The target is a DUF6968 domain-containing protein from Xanthomonadaceae.

Target sequence: MTERIAERSLQYAVRGGGQRKDLVIRIFSPFIVPVGSVNFEVDGVVAGCRWELEGLPEKVSDTTYGADSVQALQLAANIDGVLAALRDKYDFYFRSGEPYFED

Starting minibinder: SIFNELIKRLVEVKKDSKSEEEMLKKMGEAMREFKEEVEADDSLSEEVKEEVKKALKSADFFRRLLNVVNEYYQKEYQ

Modelled complex:
Amino acid sequence: MTERIAERSLQYAVRGGGQRKDLVIRIFSPFIVPVGSVNFEVDGVVAGCRWELEGLPEKVSDTTYGADSVQALQLAANIDGVLAALRDKYDFYFRSGEPYFED
Amino acid sequence: SIFNELIKRLVEVKKDSKSEEEMLKKMGEAMREFKEEVEADDSLSEEVKEEVKKALKSADFFRRLLNVVNEYYQKEYQ
């Protein structure tokens, strides 16, 4: 039961001079991993925070985990690593038109 | 690292799961099986067996393991 709590609008283009298209990063409300969803005993709490990229041809989404809901949110919101891994296929831009990554 | 095989198994669980709830349950099962295999492995010292047992009870280890699994999954299947 997660709701969208934050989003950021960027743009992307396929490498090789493709047309720019909209890209939306979405972050969802953090949650505590329920005891019943893990069939394994651990000595504490694990939190998760789901994120997704909307607009790419492929679906890119996942959950980032943290020691509490604040840490899970913080780690999920730092999307730069995910975008960097996709740079072999795409170039990313701010809505202003400036490149997202400085090369 | 002794946990490399566990990571590979958990990535396969993630690929085969239809929901996060199903994934987490199956990962828990895989972790229990791995723990039993380590405990039964006579080539491992008692110190190593105890270290693995302690790590697999740790919530901090579990969350870091999940994030590593997700990182591998994203790099190989995106």

Every structure and binding change here comes from a computer model, not from an experiment.

Q: Should the binder's L66→I/Q74→R variant be considered a downgrade from the starting design?

A: No, a predicted upgrade, and it becomes the current lead. Both replacements sit in helix 4. I66 rests against the target's Y65, as leucine did. Q74 hydrogen-bonded to the target's D62 and S61 backbone, whereas R74 forms a salt bridge with D62 and lies against W51. Arginine plausibly suits an acid beside an aromatic ring, though either replacement could be contributing.

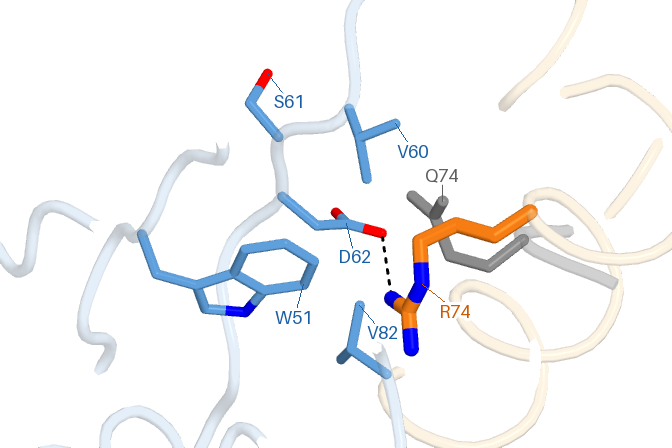
Q74→R near the target's W51, S61 and D62, with the old side chain gray, the new one orange and target residues blue. Throughout, dashed lines are the polar contacts of just the one model drawn; the discussion ignores those that don't recur across predictions.

Q: Does Y72→L make this a weaker binder?

A: Not weaker, just about equivalent in the model, so the current lead stays. Neither side chain at this helix 4 position keeps steady contact with the target.

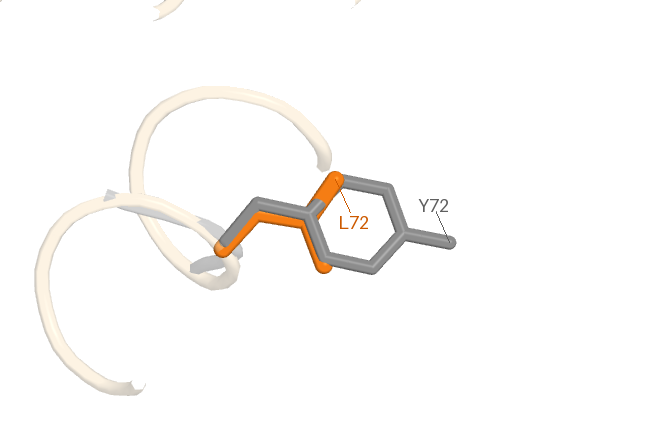
Y72→L, with no target residue near enough to draw.

Q: Does A59→S/N67→P gain or lose affinity?

A: It loses a great deal of predicted affinity, and the model finds no reliable way to dock it. In helix 4, A59 made a backbone hydrogen bond with the target's D43 and touched G44, while N67 hydrogen-bonded to the backbone of the target's Y65. Proline is the likelier culprit, since it cannot donate that bond and disrupts helices.

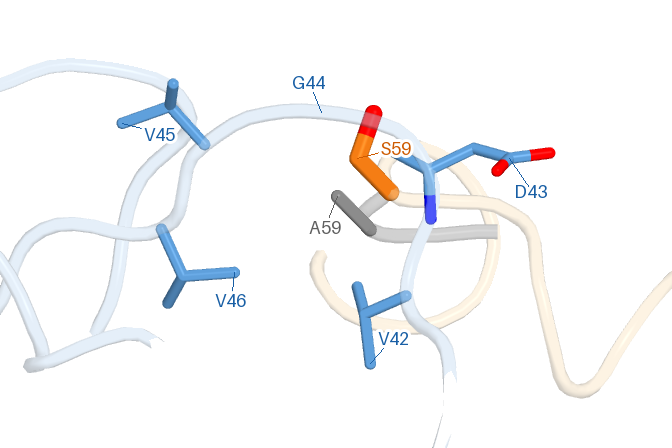
A59→S, overlaid on the earlier pose, beside target residues V42 to V46.

Q: Is I66→V/R74→K a gain or a loss for binding?

A: Seemingly a large loss, with no convincing complex predicted. Both replacements look conservative, but valine has less reach toward the target's Y65, and lysine keeps the charge without arginine's flat, multi-donor tip for the target's W51 and D62. Either could matter.

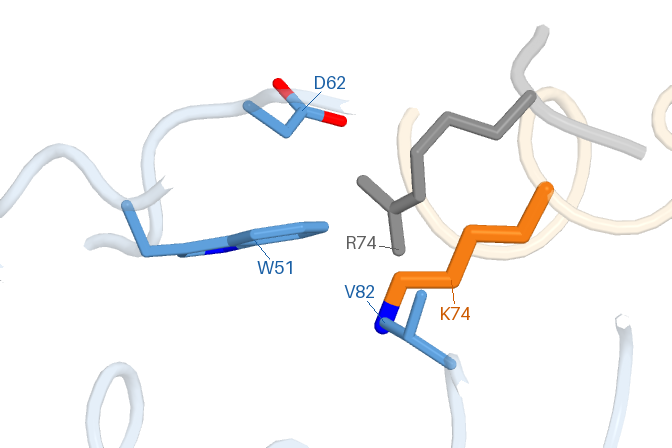
R74→K near the target's W51, D62 and V82.

Q: If the current lead acquires L24→K/A59→L, which way does binding move?

A: Sharply downward, most likely, and the predicted placement becomes uncertain. L24, in helix 2, grazed the target's V33, V38 and Y65, a greasy setting for a charged lysine. Leucine at 59 may also crowd the target's D43–G44 loop.

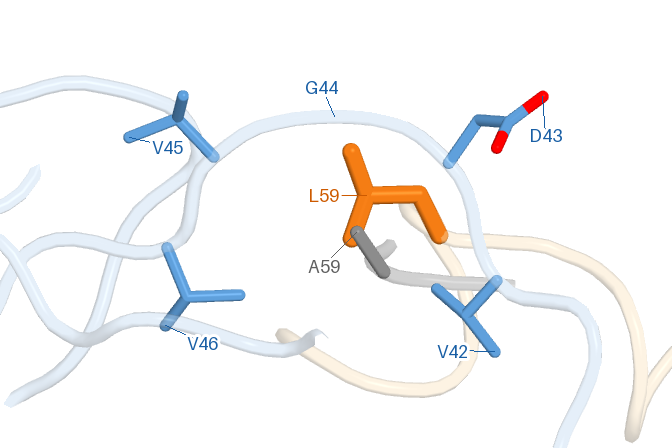
A59→L beside target residues V42 to V46.

Q: Is E20→D/N70→F a downgrade from the current lead?

A: Yes, a severe predicted downgrade, with no trustworthy binding arrangement. E20 in helix 2 hydrogen-bonded to the target's T63 and Y65, and N70 in helix 4 to its D62 and T63 backbone. Aspartate may fall short, and phenylalanine's side chain cannot make those bonds.

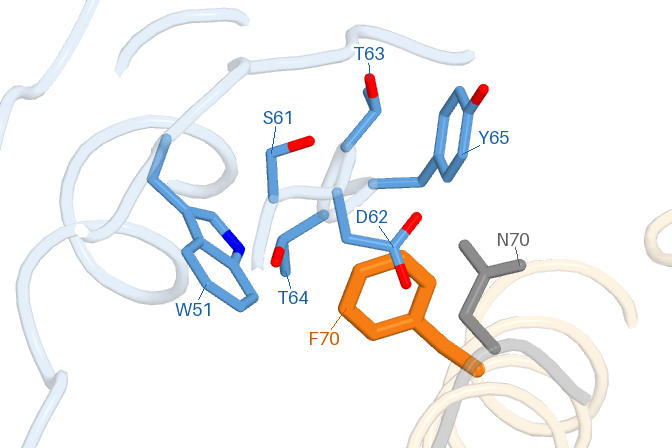
N70→F, overlaid on the earlier pose, near the target's D62, T63 and Y65.

Q: Might G28→K/N67→D weaken the binder?

A: Yes, it is predicted to be far weaker, and its position on the target is unresolved. G28 in helix 2 only brushed the target's F40, an unpromising neighbor for a charge. Aspartate at 67 keeps asparagine's shape but lacks its amide donor, which may be what the target's Y65 backbone needs.

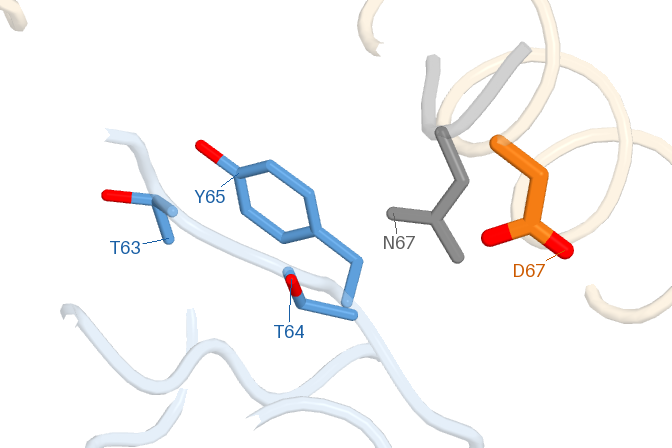
N67→D, overlaid on the earlier pose, near the target's T63, T64 and Y65.

Q: Does A59→S/F62→L gain affinity or lose it?

A: It gains predicted affinity and becomes the current lead. S59 keeps alanine's contacts with the target's D43 and G44 and adds a hydrogen bond to D43. Further along helix 4, F62 lay against the target's F40 and V46, while L62 settles on V42. The hydroxyl, the smaller hydrophobe or both may fit this loop better. Serine's presence here also points to proline as the trouble in round 3.

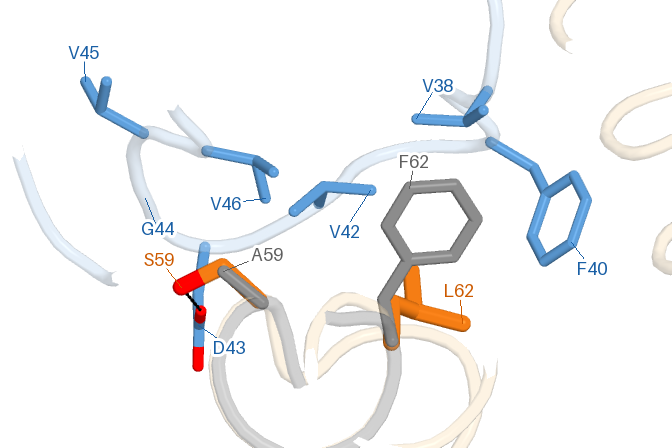
A59→S/F62→L among the target's F40, V42, D43, G44 and V46.

Q: Would you call K14→E/N67→I a gain or a loss?

A: A heavy loss by prediction, with no dependable docking. K14 in helix 1 formed a salt bridge with the target's D62, which glutamate would be expected to repel. Isoleucine at 67 also removes the side chain's ability to hydrogen-bond to the target's Y65 backbone.

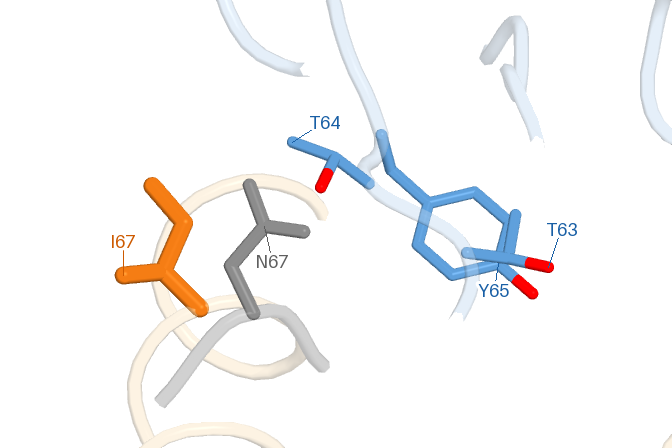
N67→I, overlaid on the earlier pose, near the target's T63, T64 and Y65.

Q: Suppose the current lead acquires K25→R/G28→F: where does binding go?

A: Probably nowhere; the prediction stays about flat, and neither replacement is kept. In helix 2, F28 nestles against the target's V33, V35 and V38, where glycine offered little. However, R25 gives up lysine's faint contact with the target's S37, and the binder's R32 loses its hydrogen bond to the target's N39 backbone. These effects may cancel.

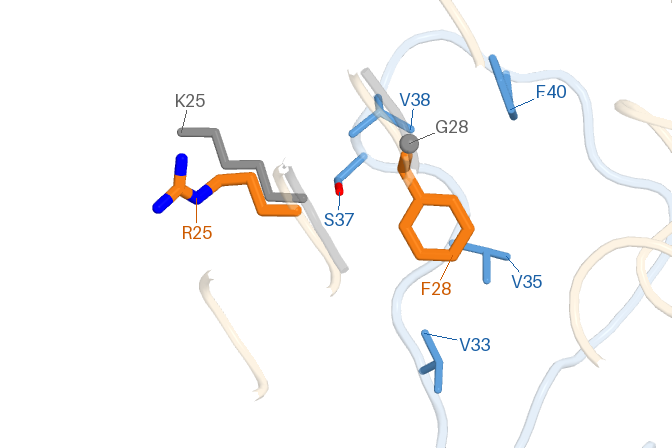
K25→R/G28→F near the target's V33, V35, S37, V38 and F40.

Q: Should R32→L/Q78→E count as a downgrade?

A: Yes, a large one in the model. R32 in helix 2 bonded to the target's N39 backbone and leaned on F40, whereas leucine merely skims N39. At the binder's tail, the lightly engaged Q78 becomes an acid close to the target's E58, which probably brings repulsion. The binder's R74 also packs less against the target's D62.

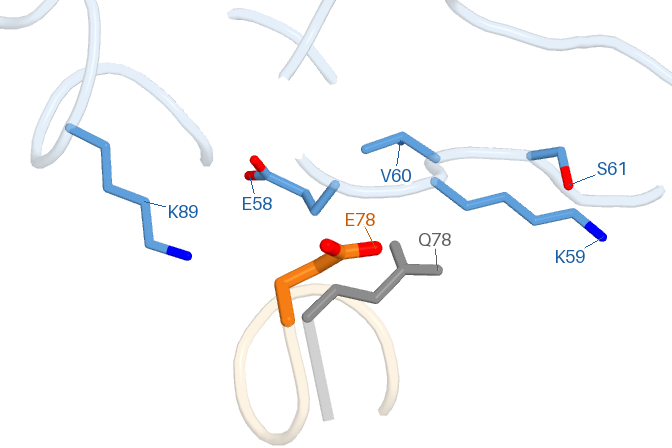
Q78→E near the target's E58, K59 and K89.

Q: Does R63→V make the binder weaker?

A: Not weaker; predicted to be stronger, in fact, and it becomes the current lead. In helix 4, valine retains arginine's packing on the target's V46, Y65 and G66 but gives up A67 and a hydrogen bond to Q71. Helix 2 gains contacts: the binder's L24 meets the target's F40, K25 meets V38, and K35 forms a salt bridge with E41. A compact hydrophobe may let the binder seat better, even though its R32 and S59 lose hydrogen bonds to the target's N39 and D43.

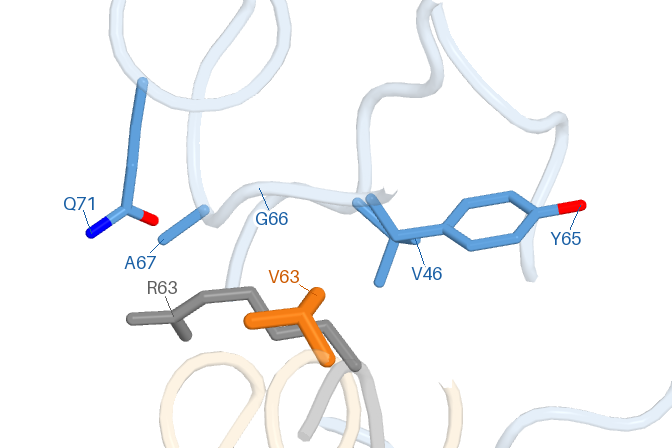
R63→V near the target's V46, Y65, G66, A67 and Q71.

Q: Is affinity gained or lost with K25→R/K35→G?

A: Predicted affinity is lost. K25 packed against the target's V38 and made a backbone hydrogen bond to N39, while R25 makes only glancing contacts. Glycine at 35 removes the salt bridge with the target's E41 and may loosen helix 2. The binder's L24 also leaves the target's F40.

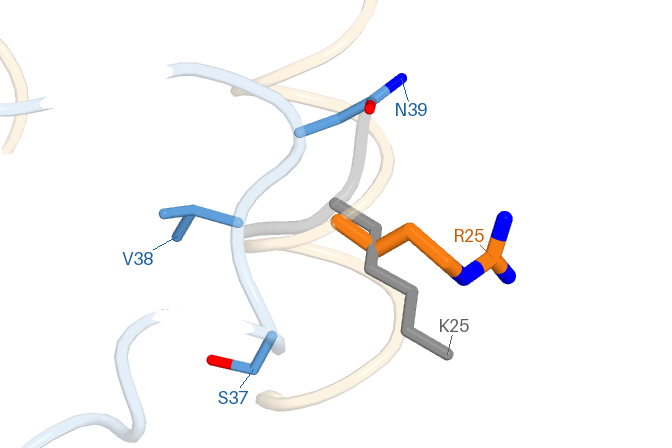
K25→R near the target's S37, V38 and N39.

Q: In your view, is E21→K/S59→W a gain or a loss?

A: Seemingly a large loss, going by the model. Position 21, in helix 2, hardly reaches the target either way. W59 spreads over the target's F40 and V42 through V46, covering more than serine did. Yet the binder's L24, K25 and K57 lose their holds on the target's F40, V38 and D43. Despite new contacts from the binder's E20 and M23 to the target's Y65, the bulky ring may be levering things out of place.

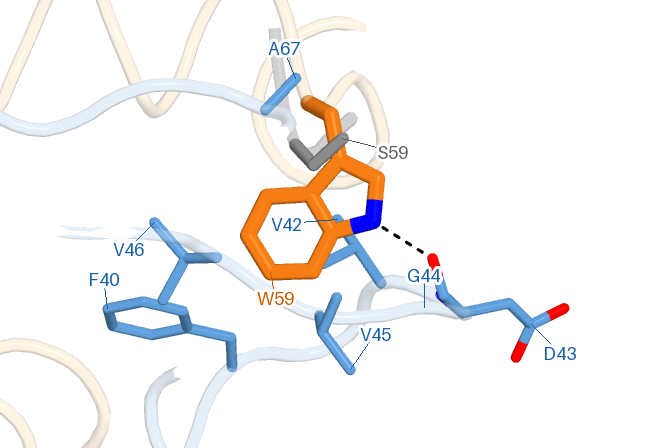
S59→W against the target's F40 and V42 to V46.

Q: With K14→E/M27→K, which direction would binding move?

A: Steeply downward, most likely, as the model cannot settle on a complex. Glutamate again replaces a salt-bridge partner of the target's D62 with a like charge. Lysine at 27 puts a charge in helix 2 where methionine lightly touched the target's F40.

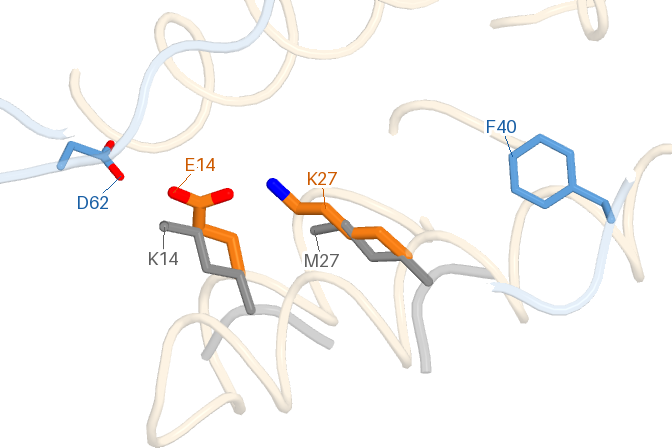
K14→E/M27→K with the target's D62 and F40.

Q: Is K25→N/R74→I a downgrade from the current lead?

A: Yes, a major predicted downgrade. N25 only brushes the target's V38 and N39, which lysine engaged. I74 keeps contact with the target's W51 and reaches V82 and L86, but forfeits the D62 salt bridge. The new hydrophobic packing apparently cannot repay these losses.

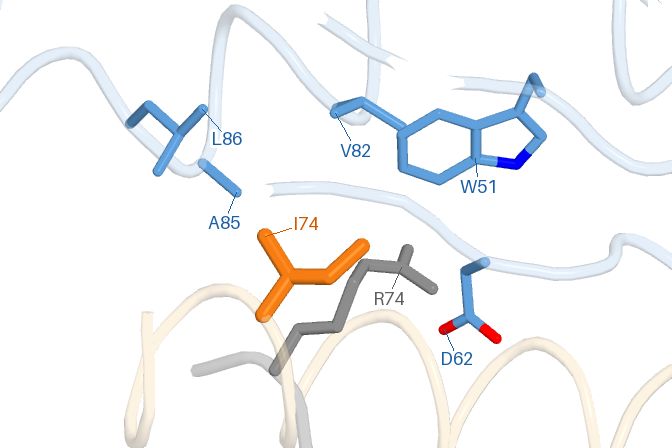
R74→I near the target's W51, D62, V82 and L86.

The best design is the one from round 12, carrying A59→S/F62→L/R63→V/L66→I/Q74→R. It is predicted to bind far better than the start, with a confidently modelled interface.

Final sequence: SIFNELIKRLVEVKKDSKSEEEMLKKMGEAMREFKEEVEADDSLSEEVKEEVKKALKSSDFLVRLINVVNEYYRKEYQ

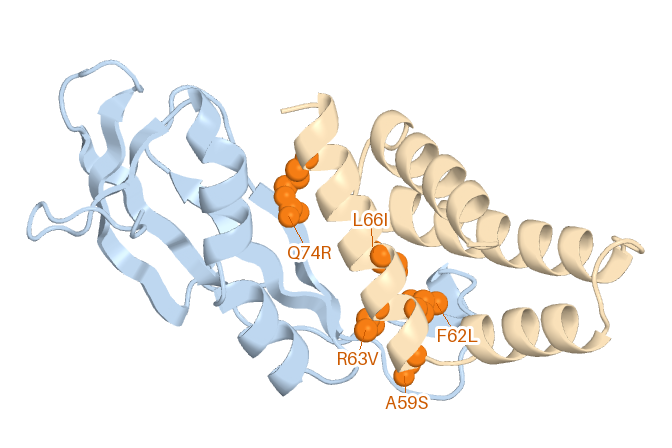
The final complex, with the target pale blue, the binder pale orange and side chains that differ from the start as orange spheres.

The predictions favor a hydrophobic center of modest side chains: binder L24, M31, L62, V63 and I66 against the patch around the target's F40, V42, V46 and Y65. Position 59 seems to want something small, such as serine, beside the target's V42–V45 stretch, while binder K57 bonds backbone to backbone with the target's D43.

Around that center, they favor positive binder residues facing the target's acids: K14 and R74 at D62, and K35 at E41. They also favor binder E20, N67 and N70 hydrogen-bonding to the target's T63 and Y65, and binder K25 resting on its V38.

Most replacements came in pairs, so individual blame is tentative. Still, the predictions argue against acids near the target's D62 or E58, lysines at binder positions 24, 27 or 28, bulk at 59, and giving up the asparagine at 67, especially for proline.